Side-chain swaps in a nanobody designed against a metal-dependent hydrolase

The target was a metal-dependent hydrolase from Desulfobacteraceae, and the sequence used may represent just one domain of the protein.

Target sequence: MQKRWGSLSDKGTVTLNTDLIGAPKECIEYVIMHELCHLKYNDHSPDFYKYLDSVIPGWERIKHKL

The site combined an exposed strand edge with neighbouring helices, presenting a largely hydrophobic surface and a few charged side chains. The binder was a nanobody (VHH) of 120 residues.

Starting design: QVQLQESGGGLVQAGGSLRLSCAASGSTDSIELMGWYRQAPGKQRELVAHSSRGGTTYYADSVKGRFTISRDNAKNTVYLQMNSLKPEDTAVYYCNAISRESYYELTIYWGQGTQVTVSS

Backbone model:
């Protein structure tokens, strides 16, 4: 089961997993930006990841630090 | 609470330029990210550009090289310089701010939107 680092509510709240305490700032921003991409694609389809790649080039490297 | 006020939209011919501004007021010390989204009729709202408090910028591929986001932290204002505009850039442009409520919780704030129309 993959770890869930954040969520986006219908009311526009981004909630971060408490396990992110002490994570590098770029990792926190990655999680925030990942959740914001769900405003356009509400799943983890190939289109979602193409969009994520466009807005955060190299996001996989950042995610691996988590 | 954060309030956002956009300005600078309008009608421009293809190849032209516009500069959007968005001023934030209220609890602005908590803002982590400010930026711009856009929504064309019948489409989902999509990111155009974001700027973090630390100066990191994020752009959609469709605008890279043409649009530049900048931020004046002293005025709590973000700008979007839009050059080489194309008809496909036609949309309502929304300012947004991502404000930290706690270490683990952030709220998304939106402006009312400003229309950008690019004619061929």

Residues are numbered sequentially along each chain, not by an antibody scheme. All the structures and binding effects described here came from computation rather than measurement.

In the starting model, the nanobody's CDR3 loop ran alongside the target strand, with binder Y104, L106 and I108 forming backbone hydrogen bonds to target L16, V14 and G12, respectively. In CDR2, binder H50 and Y58 rested against target M33. The framework joined in too: binder Y37 and W110 met target L39, binder L47 met target V55, and binder E46 formed a salt bridge with target K40. Each round applied its swaps to the best design so far, called the reference, and was judged against it.

Round 1. Two CDR3 swaps, Y103F and I108L, together gave a better predicted binder. Binder Y103 had touched target I21 and hydrogen-bonded to the backbone of G22. Phenylalanine, lacking the hydroxyl, gave up that bond and settled among target L20, I21 and I28. Binder L108 kept the backbone bond to target G12 and the contact with L36, while trading V14 for L8. Elsewhere, binder L33 and H50 lost touch with target I32 and M33, respectively. A better hydrophobic fit was a plausible explanation, but this round could not separate the two swaps. Both were carried into the new reference.

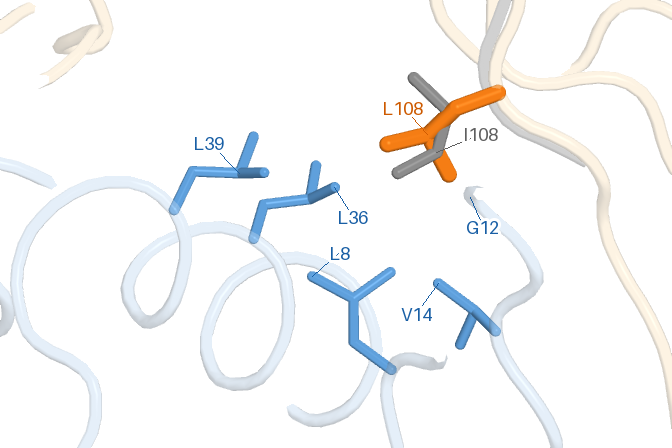
The I108L swap beside target L8, G12, V14, L36 and L39, with the old side chain in gray, the new one in orange and target residues in blue. These views use one predicted model apiece and draw its polar contacts as dashes; the description keeps to bonds found in a majority of the models.

Round 2. With T107S and L108K in CDR3, the nanobody was predicted to bind far more weakly. Binder T107 had only grazed target G12, whereas L108 had nestled against target L8, G12 and L36. The variant could not be placed reliably on the target, so there were no new contacts to read. A charged lysine in such greasy surroundings was the likelier culprit, although losing threonine's preference for strand conformations may also have mattered. Neither swap was kept.

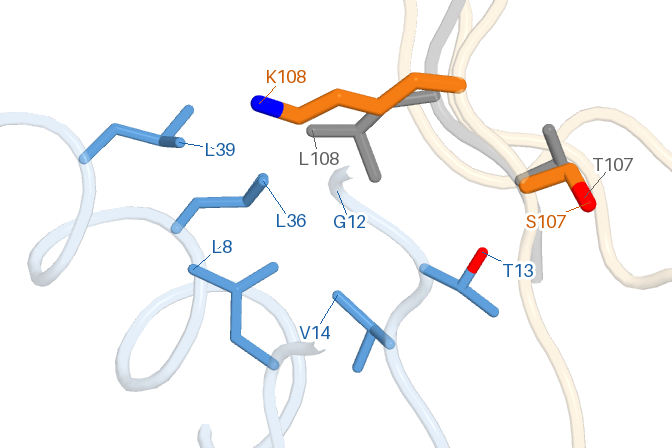
The L108K and T107S swaps, with target L8, G12, T13, V14, L36 and L39.

Round 3. The CDR3 swap F103E underperformed in silico. Where the phenylalanine ring had lain against target L20, I21 and I28, glutamate made only glancing contact with target L16 and I21. These aliphatic side chains offer a carboxylate nothing to replace the water it would have to shed, which probably explained the poorer fit. The reference retained F103.

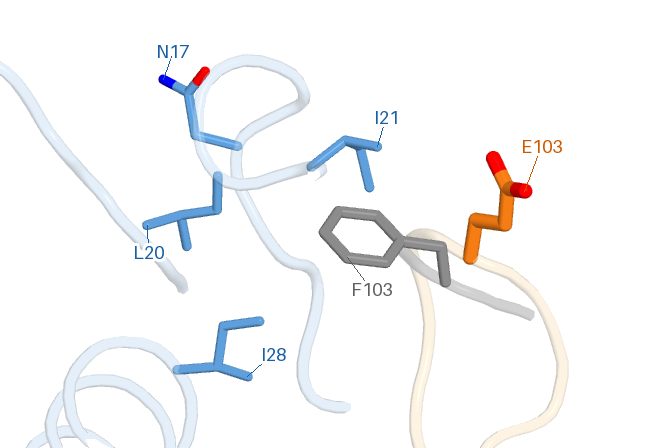
The F103E swap near target N17, L20, I21 and I28.

Round 4. Y58W, in CDR2, left predicted binding about the same. Tyrosine had hydrogen-bonded to target E29 and leaned on M33 and I56. Tryptophan lay against target E29 and M33 without the hydrogen bond or the I56 contact, while binder H50 regained its contact with target M33. The gains and losses appeared to cancel, and the reference stayed as it was.

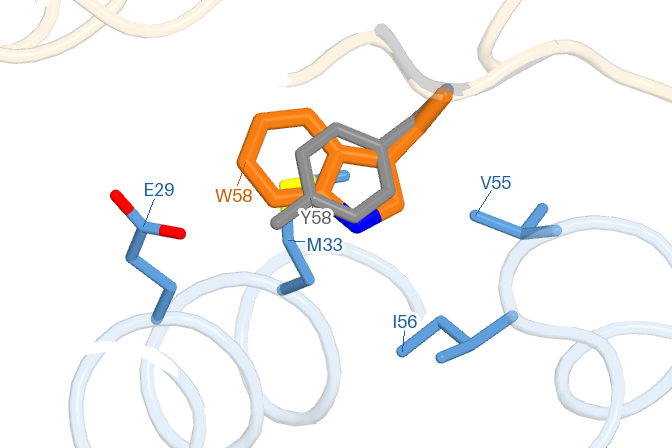
The Y58W swap with target E29, M33, V55 and I56.

Round 5. Pairing Y104R with L108K in CDR3 produced a far poorer predicted binder. Both positions had belonged to the strand pairing: binder Y104 bonded to the backbone of target L16 and rested on T18, while binder L108 bonded to target G12. No trustworthy bound arrangement emerged for the variant. Because round 2 had ended the same way, suspicion fell on the shared lysine, though it was not tested alone and the arginine's effect remained unknown. The pair was discarded.

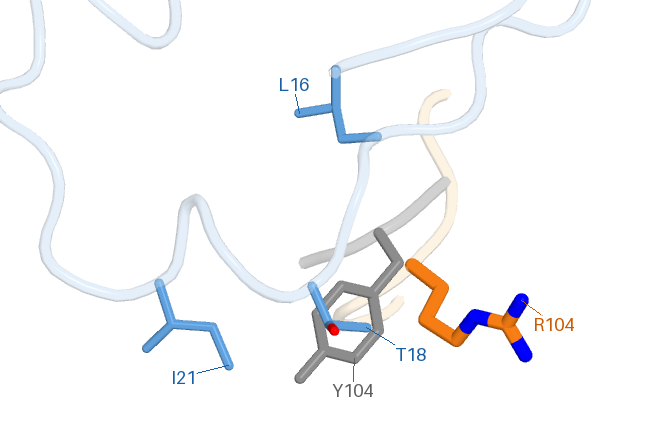
The Y104R swap alongside target L16, T18 and I21.

Round 6. On its own, the CDR3 swap L108F was expected to hurt badly. Phenylalanine preserved leucine's backbone bond to target G12 and its contacts with L8 and L36, and it also reached target V14 and L39. The losses appeared in the framework, where binder Q44 and E46 no longer pressed against target K40 and binder L47 lost its backbone hydrogen bond to target Y51. One reading was that the ring was too bulky for the space and shifted the surrounding interface. Leucine stayed in the reference.

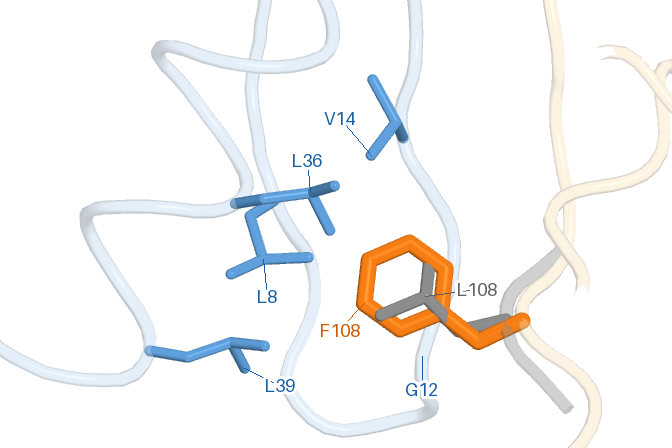
The L108F swap among target L8, G12, V14, L36 and L39.

Round 7. A variant carrying R100W in CDR3 was predicted to bind more tightly. Arginine had merely brushed target L16, I28 and I32, a hydrophobic cluster where strand meets helix. Tryptophan made firm contact with target L16 and I28, probably because its broad, mostly nonpolar ring suited that surface better than a flexible charged chain. Binder L33 also picked up target M33. Binder E32 came close to target E29, a potentially repulsive pairing that did not cancel the gain. This design became the reference.

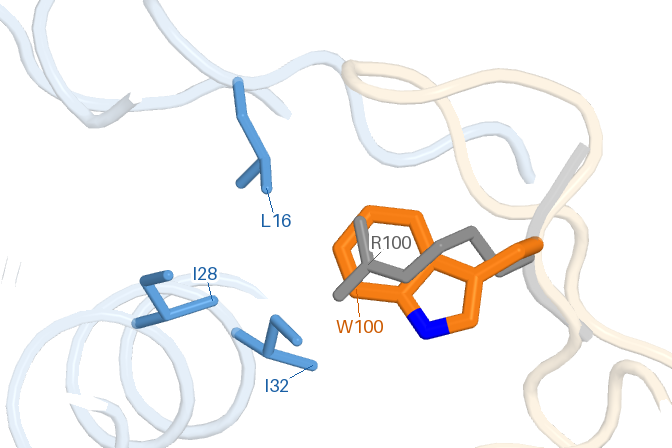
The R100W swap facing target L16, I28 and I32.

Round 8. F103Y, which restored the starting residue at this CDR3 position, made no appreciable difference in silico. In the current reference, binder F103 sat against target T18 and I21, and tyrosine did the same. The ring therefore seemed to matter more than the hydroxyl. This also hinted that I108L had supplied the gain in round 1, although the arrival of W100 made the comparison indirect. F103 was retained.

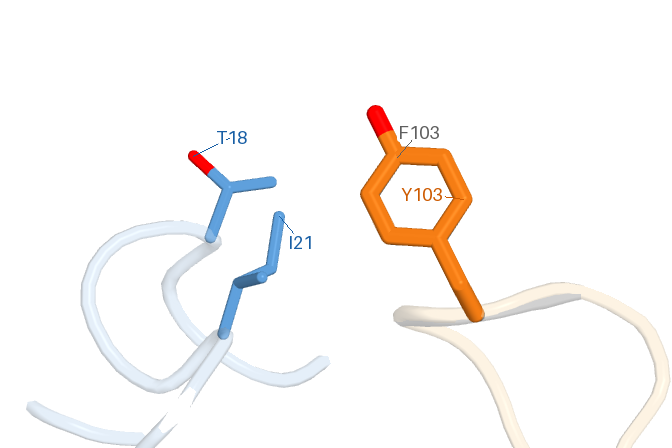
The F103Y swap next to target T18 and I21.

Round 9. In CDR1, L33R made the nanobody a much poorer predicted binder. Binder L33 had been in contact with the target's M33, and with arginine there the complex had no dependable modelled arrangement. Target E29 might look like an inviting partner for a positive charge, but fitting a long, charged side chain beside target I32 and M33 probably cost more than any attraction could repay. The swap was dropped.

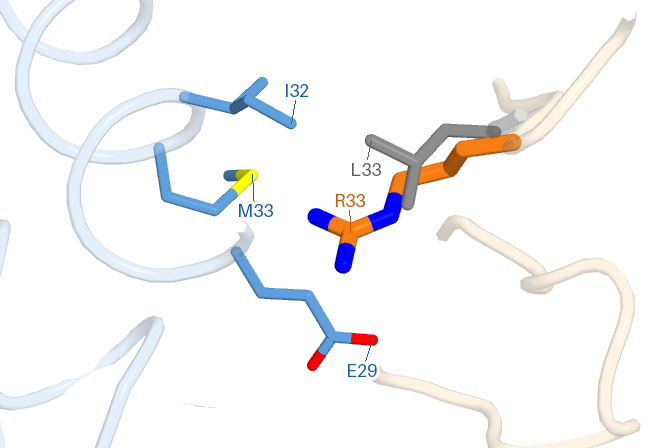
The L33R swap with target E29, I32 and M33.

Round 10. L108F was tried in the CDR3 that now carried W100, and it underperformed in silico by a wide margin. Binder L108 already reached target L8, G12, L36 and L39 in this reference. Phenylalanine added target V14 and kept the backbone bond, but binder L33 came away from target M33. The losses differed from those in round 6 while the outcome matched, supporting the idea of a size limit at this position: touching more of the target need not mean fitting it better. The reference was unchanged.

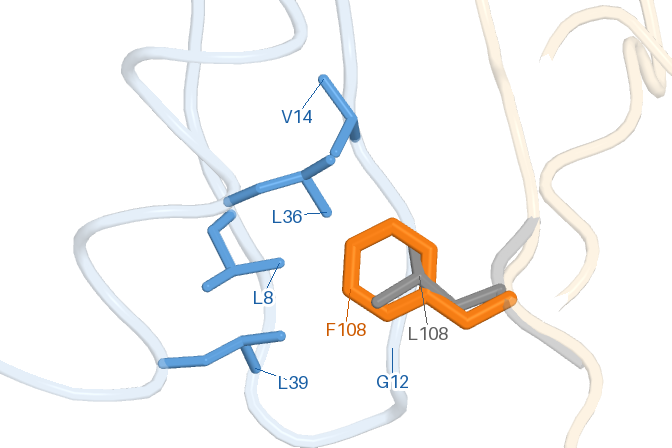
The L108F swap shown with target L8, G12, V14, L36 and L39.

Round 11. After the CDR3 swap W100L, the design was predicted to bind much more weakly. Tryptophan had spanned target L16 and I28, whereas leucine found no lasting contact with the target. Binder Y104 gained target I21, but binder L33 and L108 lost target M33 and L8, respectively. Hydrophobicity alone was apparently insufficient here, and the position seemed to need the reach and flat face of the larger ring. W100 remained.

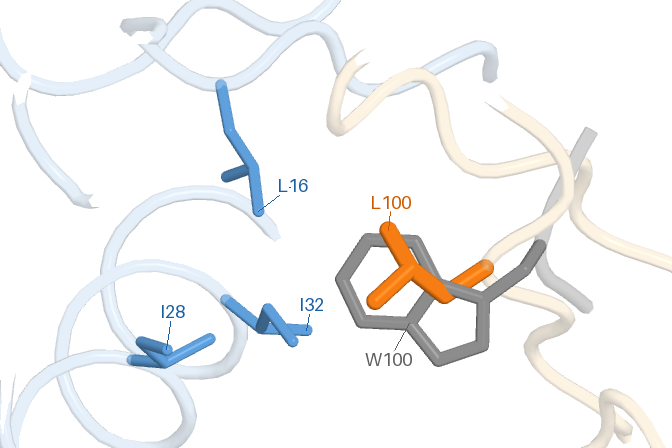
The W100L swap beside target L16, I28 and I32.

Round 12. T56I, a CDR2 swap, was expected to hurt. Threonine and isoleucine both only skimmed target E29. Farther away, binder W100 gained contact with target I32 and binder L33 lost target M33. These contacts did not clearly explain the result, though a polar side chain may simply be more comfortable at a rim next to a carboxylate. The reference kept its threonine.

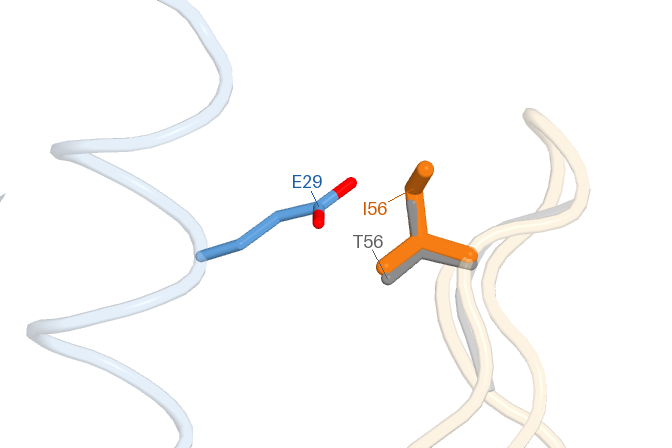
The T56I swap near target E29.

Round 13. Making the Y59V swap in CDR2 yielded a poorer predicted binder. Tyrosine had only lightly touched target S54 and V55, and valine had no consistent contact. Its binder neighbour Y58 gained contacts with those same target residues but lost its hydrogen bond to target E29. The salt bridge from binder E46 to target K40 and the bond from binder L47 to target Y51 also disappeared. Y59 may thus have helped position the residues around it, and it stayed in the reference.

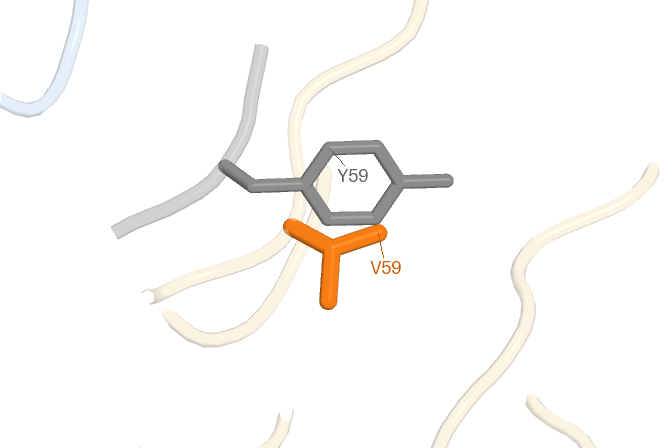
The Y59V swap, with no target residue near enough to be drawn.

Round 14. H50R, also in CDR2, underperformed heavily in silico. Like histidine, arginine lay against target M33, and binder Q44 gained a hydrogen bond to the backbone of target K40. However, binder L33 lost target M33, binder Y58 lost target I56, and binder K64 lost its bond to the backbone of target S54. A long, charged side chain in this nonpolar spot probably unsettled its surroundings. The swap was not carried forward.

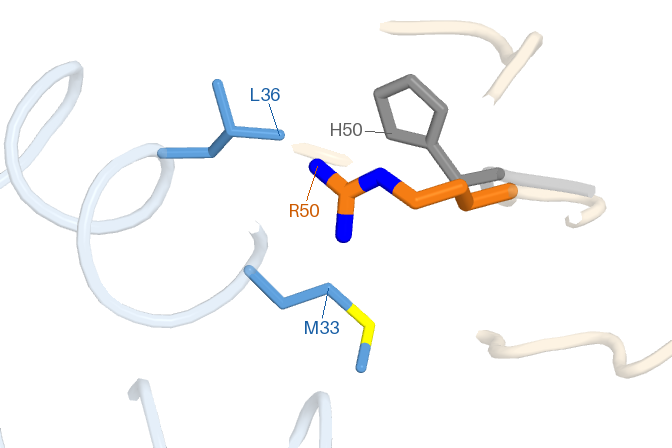
The H50R swap with target M33 and L36.

Round 15. The CDR3 swaps E105A and L106S together were expected to hurt severely. Binder E105 had rested on target T13, while binder L106 had bonded to the backbone of target V14 and tucked its side chain among V14, L16 and I32. The variant could not be positioned with any confidence. Replacing leucine with a small polar serine plausibly removed an anchor from the middle of the strand pairing, but a contribution from E105A could not be excluded. Both were set aside.

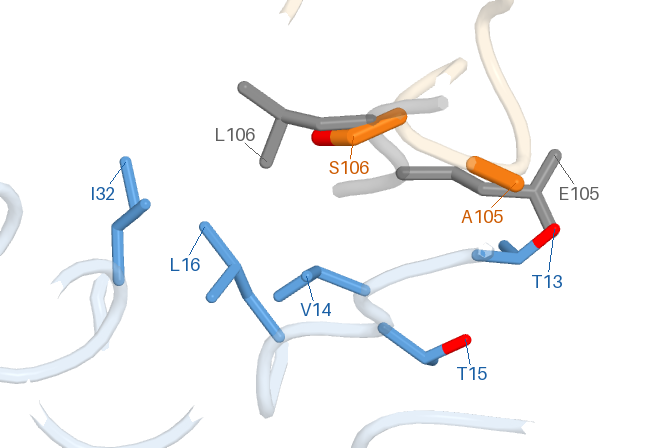
The L106S and E105A swaps laid onto the earlier design's pose, with target T13, V14, T15, L16 and I32.

Round 16. The single CDR3 swap L106I gave a far poorer predicted binder. Isoleucine maintained the backbone bond to target V14 and still touched L16 and I32, but it no longer fitted snugly against V14. Binder L108 also lost target L8, and binder L33 lost target M33. Leucine and isoleucine have the same atoms and differ in where they branch, so the result suggested that this pocket was sensitive to shape as well as greasiness. L106 was kept.

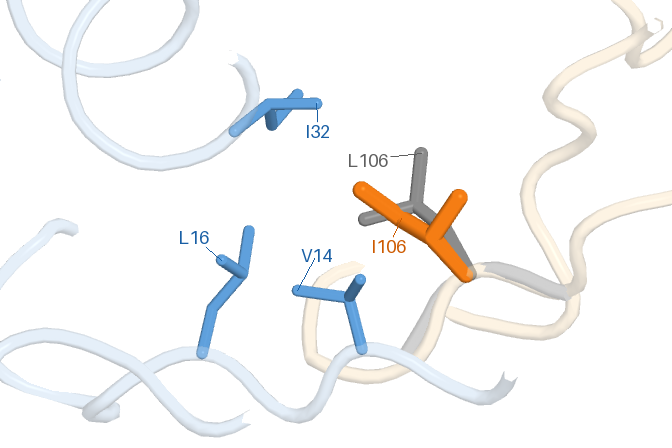
The L106I swap among target V14, L16 and I32.

Round 17. With H50I in CDR2, the nanobody outperformed the reference in silico. Isoleucine touched target M33, as histidine had. Binder Y58 gained close contacts with target E29 and V55, and binder W100 extended to target I32. In exchange, binder L33 lost target M33, and both the binder E46 salt bridge to target K40 and the binder L47 bond to target Y51 disappeared. Taken with round 14, this suggested that a compact nonpolar residue suited the methionine better than polar histidine or charged arginine. The swap was adopted.

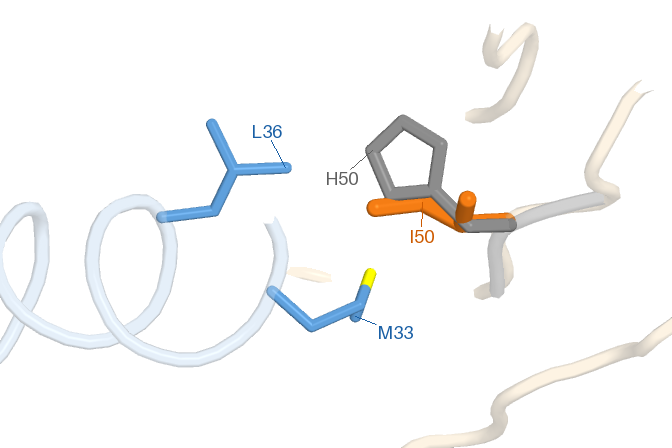
The H50I swap beside target M33 and L36.

The best design overall was the one from round 17, which carried H50I, R100W, Y103F and I108L. It was a far better predicted binder than the starting nanobody, and its interface was modelled with confidence.

Final design: QVQLQESGGGLVQAGGSLRLSCAASGSTDSIELMGWYRQAPGKQRELVAISSRGGTTYYADSVKGRFTISRDNAKNTVYLQMNSLKPEDTAVYYCNAISWESFYELTLYWGQGTQVTVSS

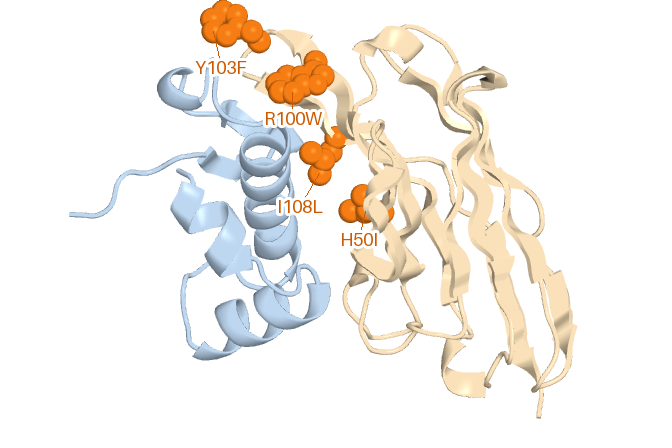
The whole final complex, with the target in pale blue, the binder in pale orange and the side chains changed by H50I, R100W, Y103F and I108L as orange spheres.

Against this target, the predictions favored a CDR3 that paired its backbone with target G12, V14 and L16 and covered the adjacent hydrophobic surface with well-fitting side chains. On the binder, that meant leucine at 106 and 108, tryptophan at 100 to reach target L16, I28 and I32, and either phenylalanine or tyrosine at 103 beside target I21. Around target M33, they favored isoleucine at binder position 50 and an aromatic residue at 58, with L33, T56 and Y59 left in place. They argued against introducing charge at binder positions 33, 50, 103 and probably 108. They also disfavored hydrophobic residues of unsuitable size or shape, namely leucine at 100, isoleucine at 106 and phenylalanine at 108.